An aspartate on a strand of the target, a bacterial ubiquitin-like domain-containing protein, stood out in this site because it drew salt bridges from both helices of a 64-residue minibinder. Around it lay nonpolar side chains and a target helix bearing positive charges.

Target sequence: MRVVSVEIEDVTGAKRQRADIPDDIPLKRVLTALVTKMKLPAVSPSGSPLNYQLHHKASGRSLSESDTLSNAGIRDGAVLKIHPVVVAG

Starting binder: ESEYARIAREARELLRIIRERARRRRERGRLSEEEQNRSAIAFLIASIMLAEAARLEREELERQ

This is the structural model for those sequences.
């Protein structure tokens, strides 16, 4: 198991959180931990349920929650943005 | 090896790594709130994995 150090930015870029993340686990587990630690809302102001996704800041690429950092090529020192997404249905 | 056993094993490995990194940071005097929060996030990931493994184990036993 390899653990990489990344920075997580919120949607505004104003808040940054360093995180040590295993690079071979599904990002779903990572997102769950980040949402909890950063106290991100589970619902939008209109009451719609929210999920979150990670984007690689330098490339703009969206990372699938079923993927891993290793498979996505994310290395130590990367910056990831965490974005709310409205759950359809 | 079952899926729940594999996840639990991976979580225990992560905990070992987190503890060693935290020890090294403390030995180097790196005790900032940001450094402590890095460890907290990694610990939370391991806790989530252990909870998932426990749930999957329970589901597997109920199928038997």
């Amino acid at each position: 198991m390899r653990v990489v150090s990344v920075e997580i930015e919120d949607v505004t870029g104003a808040k940054r959180q360093r995180a040590d993340i295993p690079d071979d686990i599904p990002l779903k587990r990572v997102l769950t931990a980040l949402v909890t630690k950063m106290k991100l809302p589970a619902v939008s102001p209109s009451g719609s349920p929210l999920n979150y996704q990670l984007h690689h800041k330098a490339s703009g690429r969206s990372l699938s929650e079923s993927d891993t950092l290793s498979n996505a090529g994310i290395r130590d020192g990367a910056v990831l943005k965490i974005h709310p997404v409205v759950v359809a249905g | 090896e079952s899926e729940y056993a594999r996840i639990a094993r991976e979580a225990r490995e992560l905990l070992r790594i987190i503890r060693e990194r935290a020890r090294r940071r403390r030995e180097r005097g790196r005790l900032s709130e940001e450094e402590q929060n890095r460890s907290a996030i990694a610990f939370l990931i391991a806790s989530i994995m252990l909870a998932e493994a426990a749930r999957l184990e329970r589901e597997e036993l109920e199928r038997q």

That aspartate was target D20. Each round changed the best binder so far, called the parent. All structures and effects described here were predicted by computation, and none was checked in the lab.

## Round 1: E34Q, I41E

On binder helix 2, E34 formed a salt bridge with target R18, and I41 nestled among target Q17, A19, L34 and K37. The pair of substitutions was predicted to be strongly deleterious. No reliable binding mode emerged, possibly because a carboxylate is costly to bury in a largely nonpolar pocket.

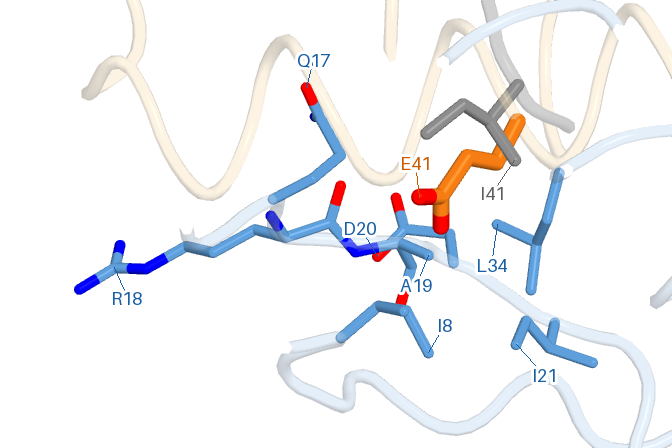
I41E overlaid on the parent's pose near target Q17, A19 and L34, with the old side chain gray, the new one orange and target residues blue. Dashes in these pictures mark polar contacts in a single prediction; some don't hold up in repeat predictions, and the text doesn't count them.

## Round 2: A5E, E10Q, E52D

On helix 1, A5 had no lasting contact and E10 grazed target M1, while E52 on helix 2 paired with target R29. This set was predicted to be beneficial and became the parent. E5 stayed clear, Q10 brushed target M1 and D24, and D52 kept the salt bridge. Removing a negative charge near target D24 may have helped, but no substitution was tried alone.

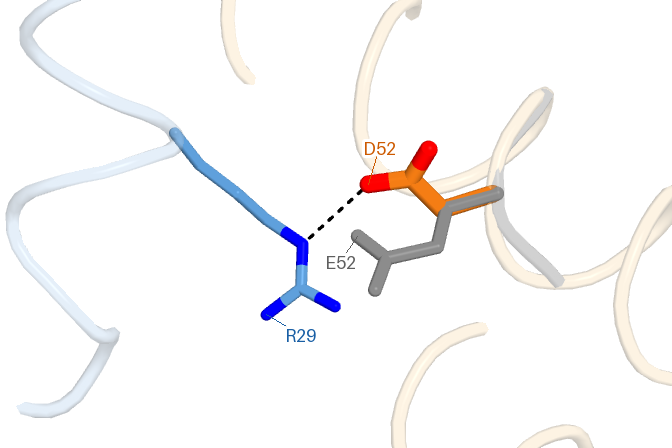
E52D beside target R29.

## Round 3: R38E, I41H, L44Q

Along helix 2, R38 bonded to target S5 and D20, I41 filled its pocket, and L44 rested on target A33 and T36. The prediction was strongly deleterious, with no dependable placement of the binder. An acid facing target D20 and the loss of nonpolar packing were both plausible causes.

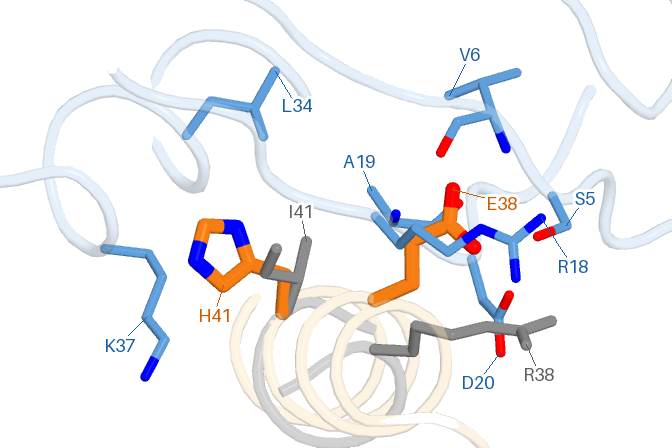
I41H and R38E overlaid on the parent's pose near target S5, D20, L34 and K37.

## Round 4: A42M

A42 on helix 2 lay against target D20. Methionine was predicted to be beneficial and was carried forward. It touched the same residue, perhaps covering more surface. Nearby, binder R21 left target V3 and replaced binder R25 in a salt bridge to target D20.

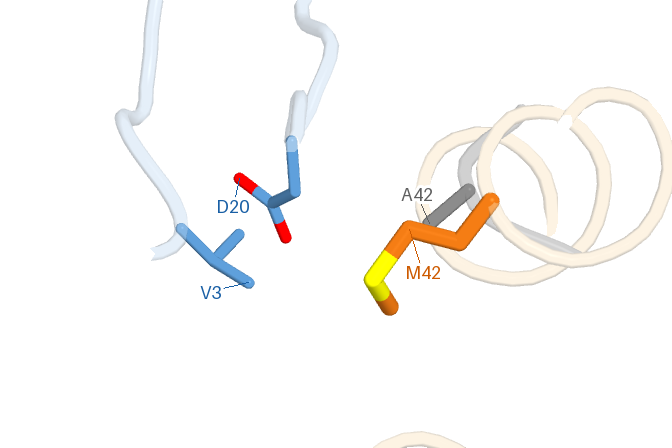
A42M with target V3 and D20.

## Round 5: L14M, I48K

L14 on helix 1 touched target M1 and P22, and I48 on helix 2 covered target R29, T32 and A33. Together the substitutions were predicted to be deleterious. M14 kept leucine's partners, whereas K48 only skimmed target R29, suggesting lost packing and charge repulsion.

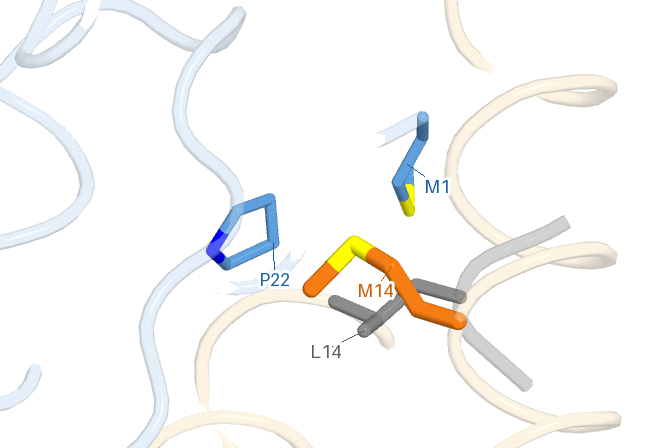
L14M with target M1 and P22.

## Round 6: E13D, L14M, R38L

Binder E13 touched target M1, L14 met target M1 and P22, and R38 paired with target D20. A strongly deleterious effect was predicted. D13 and M14 retained those contacts, while L38 lay over target R18, A19 and D20. Covering that aspartate while removing a countercharge was a likely cost.

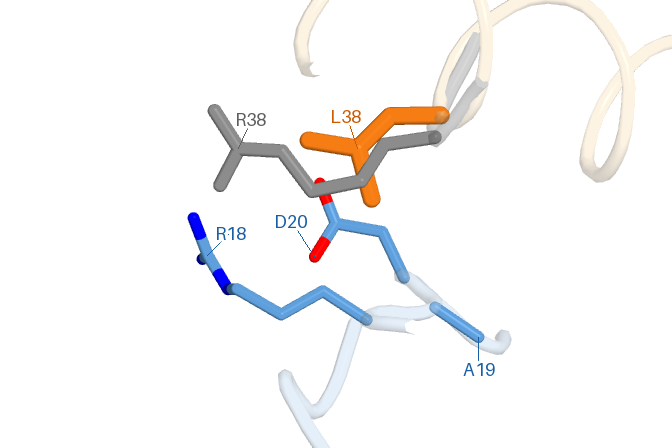
R38L with target R18, A19 and D20.

## Round 7: I41T

Binder I41 spanned target Q17 and A19 on the strand and L34 and K37 on the helix. Threonine was predicted to be deleterious. It gained a hydrogen bond to target K37 but no longer reached target Q17 or L34, so filling the pocket apparently mattered more than the new bond.

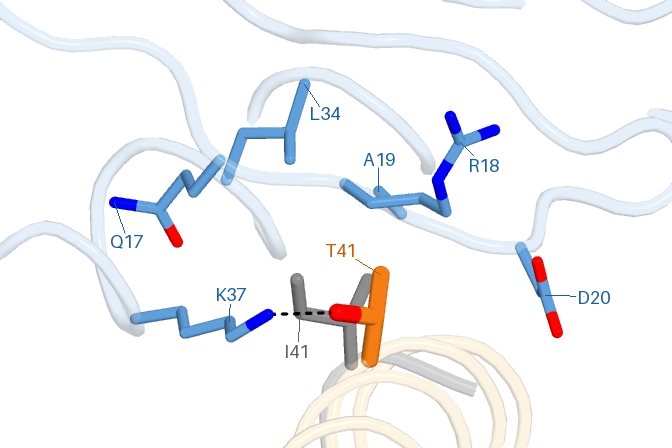
I41T among target Q17, A19, L34 and K37.

## Round 8: M42N, I48M

M42 leaned on target D20, and I48 on target R29, T32 and A33. Changing both was predicted to be strongly deleterious. The complex could not be modelled with confidence, leaving no contacts to show which substitution was responsible.

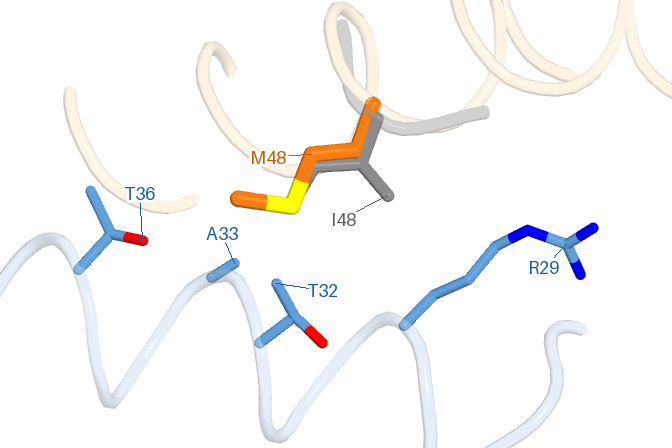
I48M near target R29, T32, A33 and T36.

## Round 9: I48V

This substitution trimmed one carbon from the side chain covering target R29, T32 and A33. It was predicted to be neutral, and the parent was retained. V48 lost target A33, but binder I45 picked up target I21 and A33, which may have compensated.

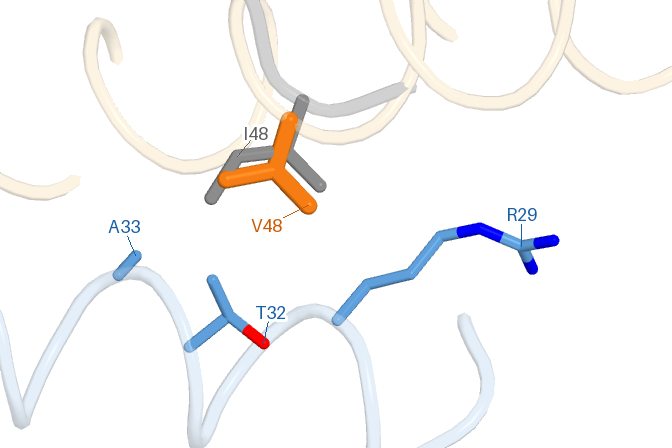
I48V with target R29, T32 and A33.

## Round 10: E34H, I41K, L44F

E34 paired with target R18, I41 occupied the pocket by target L34, and L44 touched target A33, T36 and K37. The combination was predicted to be strongly deleterious and gave no trustworthy pose. Burying a lysine beside target K37 was one likely problem.

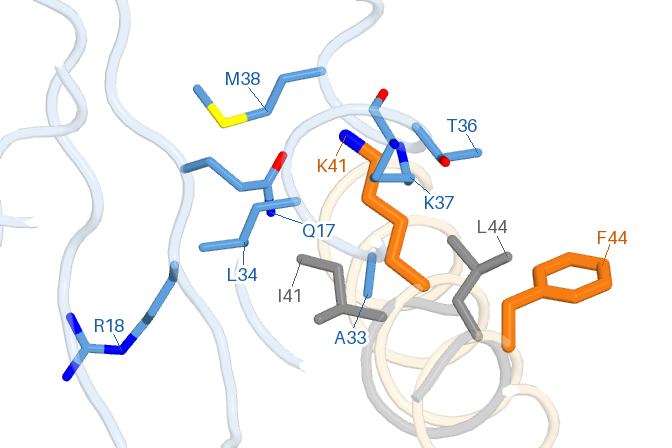
L44F and I41K overlaid on the parent's pose near target A33, L34, T36 and K37.

## Round 11: I48W

I48 sat on the target helix at R29, T32 and A33. The prediction for tryptophan was deleterious. Its ring met target T32 and T36 instead, and binder I45 lost target P22, suggesting too much bulk for the original seat.

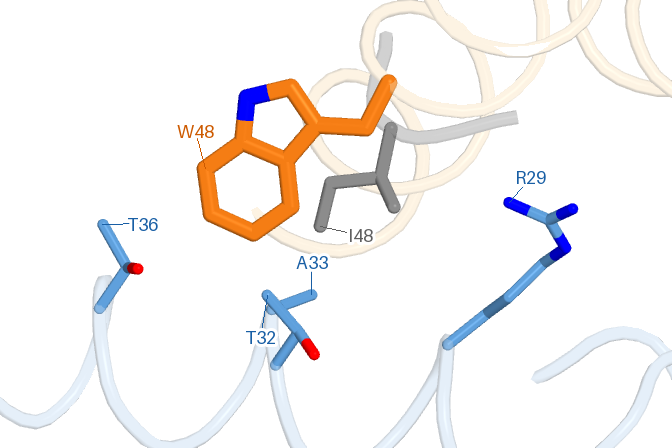
I48W with target R29, T32, A33 and T36.

## Round 12: R21M, R38W, D52W

Binder R21 and R38 formed salt bridges with target D20, as D52 did with target R29. Replacing them was predicted to be strongly deleterious. No convincing complex remained, probably because these charge pairs helped orient the binder.

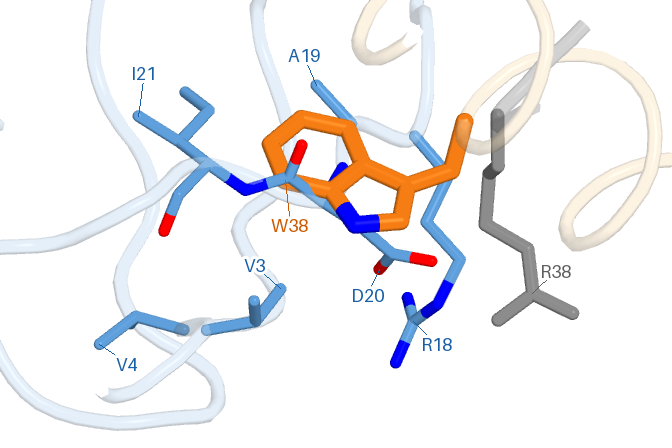
R38W overlaid on the parent's pose near target V3, R18 and D20.

## Round 13: I41L, M49W

I41 contacted target Q17, A19, L34 and K37, while M49, farther along helix 2, touched target I25 and R29. These substitutions were predicted to be strongly deleterious. L41 traded target Q17 for A33, and W49 traded target R29 for M1. Both stayed hydrophobic, so shape was the likelier fault, at either position.

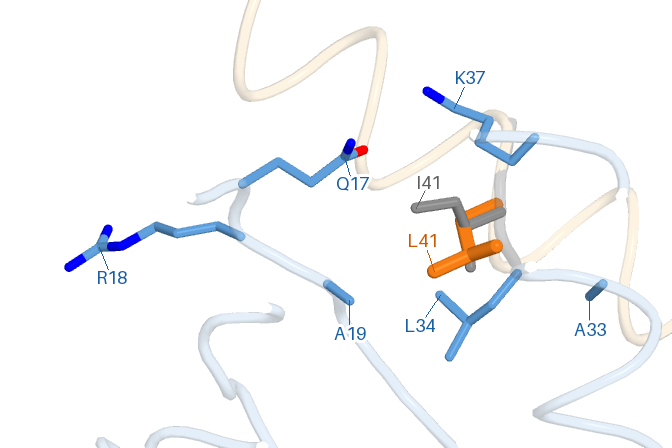
I41L among target Q17, A19, A33, L34 and K37.

## Round 14: L14F, M42N

L14 rested on target M1 and P22, and M42 on target D20. The pair was predicted to be beneficial and became the parent. F14 kept leucine's contacts and added target V3 and D20, while N42 hydrogen-bonded to that aspartate's backbone and side chain. Binder Q10 also gained a hydrogen bond to target D24. Broader packing and better polar pairing may have worked together.

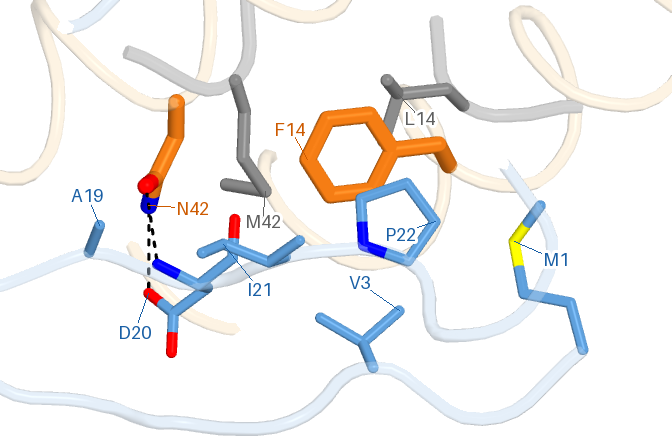
L14F and M42N with target M1, V3, D20 and P22.

## Round 15: F14L

F14, which covered target M1, V3, D20 and P22, went back to leucine while N42 stayed. The reversion was predicted to be strongly deleterious. L14 reached only target M1 and P22, and hydrogen bonds from binder Q10 and R21 to target D24 and V3 disappeared. The ring therefore mattered alongside N42, perhaps by seating helix 1.

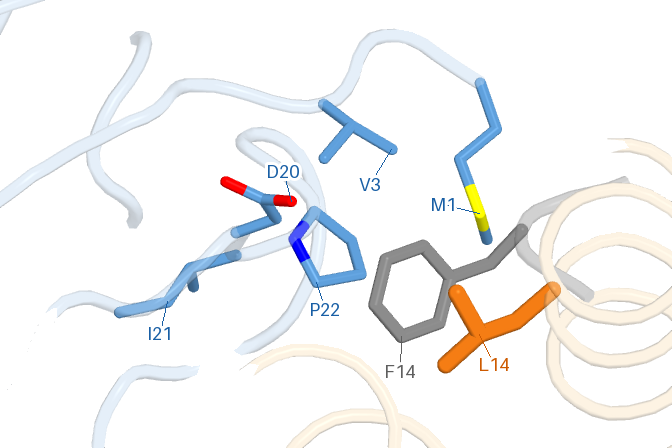
F14L with target M1, V3, D20 and P22.

## Round 16: F14L, N37S, I48V

F14 covered the patch around target V3, N37 on helix 2 hydrogen-bonded with target Q17 and K37, and I48 met target R29, T32 and A33. The predicted effect was strongly deleterious, and the binder's position became uncertain. Losing the ring probably contributed, given its cost alone.

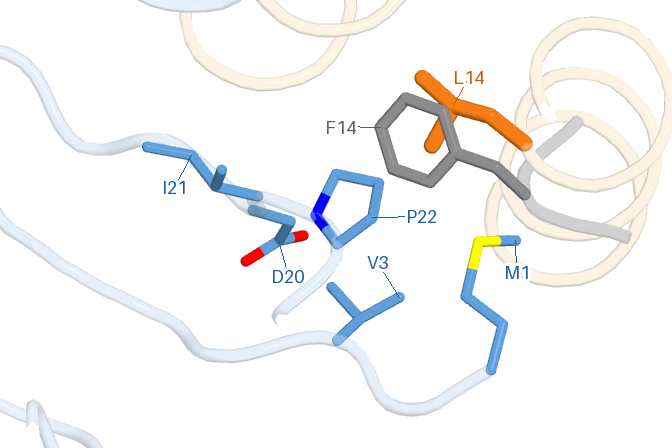
F14L near target M1, V3, D20 and P22.

## Round 17: F14L, N37S

Here I48 stayed, while F14, over target M1, V3, D20 and P22, and N37, bonded to target Q17 and K37, were replaced. This too was predicted to be strongly deleterious. L14 retreated to target M1 and P22, and S37 scarcely reached its partners. A pose was found this time, hinting that V48 was less harmless in a weakened interface.

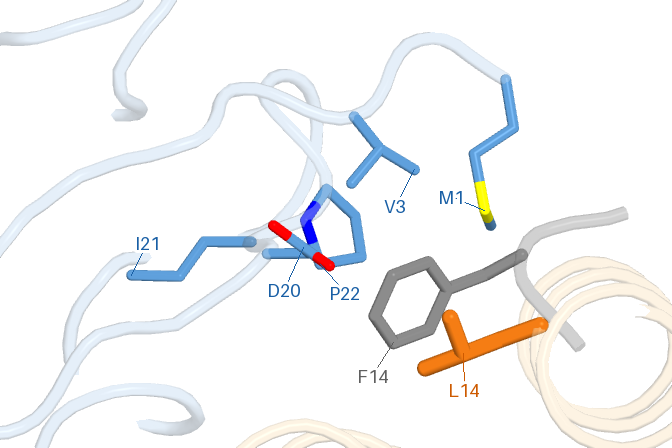
F14L beside target M1, V3, I21 and P22.

## Round 18: F14Y, R21D, I45M

F14 packed around target V3, R21 bonded to target V3, S5 and D20, and I45 on helix 2 lightly touched target P22 and its surroundings. The set was predicted to be strongly deleterious, with no credible docking. Repulsion between binder D21 and target D20 was plausible, though the other substitutions could have contributed.

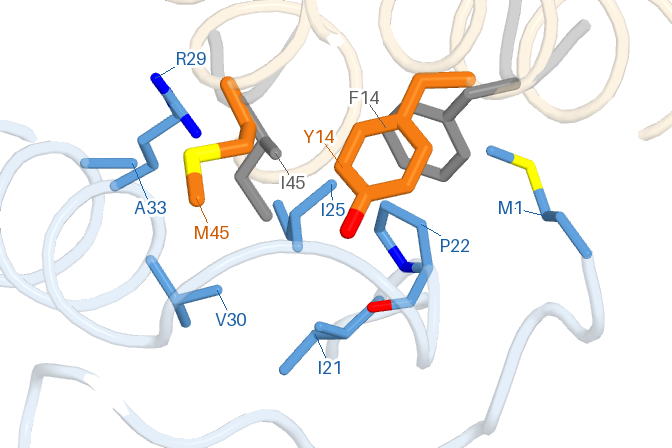
I45M and F14Y overlaid on the parent's pose near target M1, P22, I25 and A33.

## Round 19: I7K, R25V, N42M

On helix 1, I7 touched target R29 and R25 paired with target D20, which also accepted hydrogen bonds from binder N42. A deleterious effect was predicted. K7 and V25 made no stable contact, and M42 touched target D20 without bonding. The cost may have been shared among these losses.

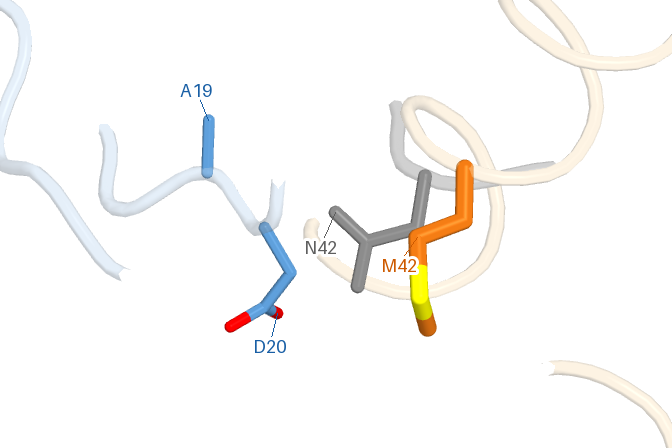
N42M with target A19 and D20.

## The resulting design

The best design came from round 14 and carried A5E, E10Q, L14F, A42N and E52D. Together these were predicted to be strongly beneficial relative to the start, with a confidently modelled interface.

Final binder: ESEYERIARQAREFLRIIRERARRRRERGRLSEEEQNRSAINFLIASIMLADAARLEREELERQ

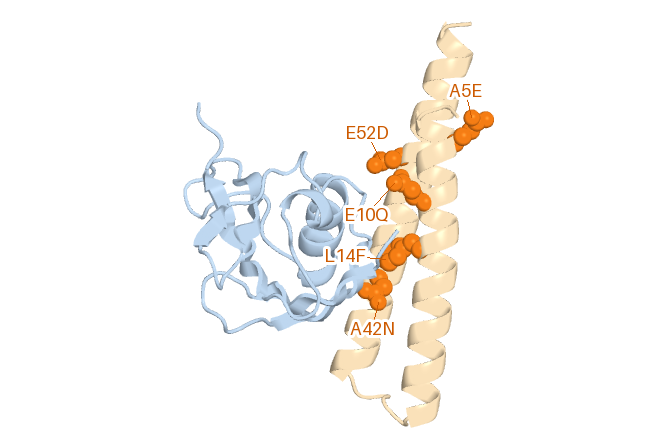
The final complex, with the target pale blue, the binder pale orange and side chains differing from the start as orange spheres.

## What the predictions favored

The predictions favored surrounding target D20 with complementary binder groups: arginines at 21, 25 and 38, and asparagine at 42 when accompanied by phenylalanine at 14 over target M1, V3 and P22. Acids at binder 34 and 52 matched target R18 and R29, and amides at 10 and 37 bonded to target D24 and K37. Evidence for these polar choices came from combined substitutions.

Single substitutions gave clearer support for binder F14, for isoleucine over threonine at 41, and for a compact branched residue, isoleucine or valine, at 48. Binder L44 and M49 completed the nonpolar face. The predictions disfavored designs that put polar or charged side chains at 41, 44 or 48, placed tryptophan at 48 or 49, or stripped positive charge from around target D20.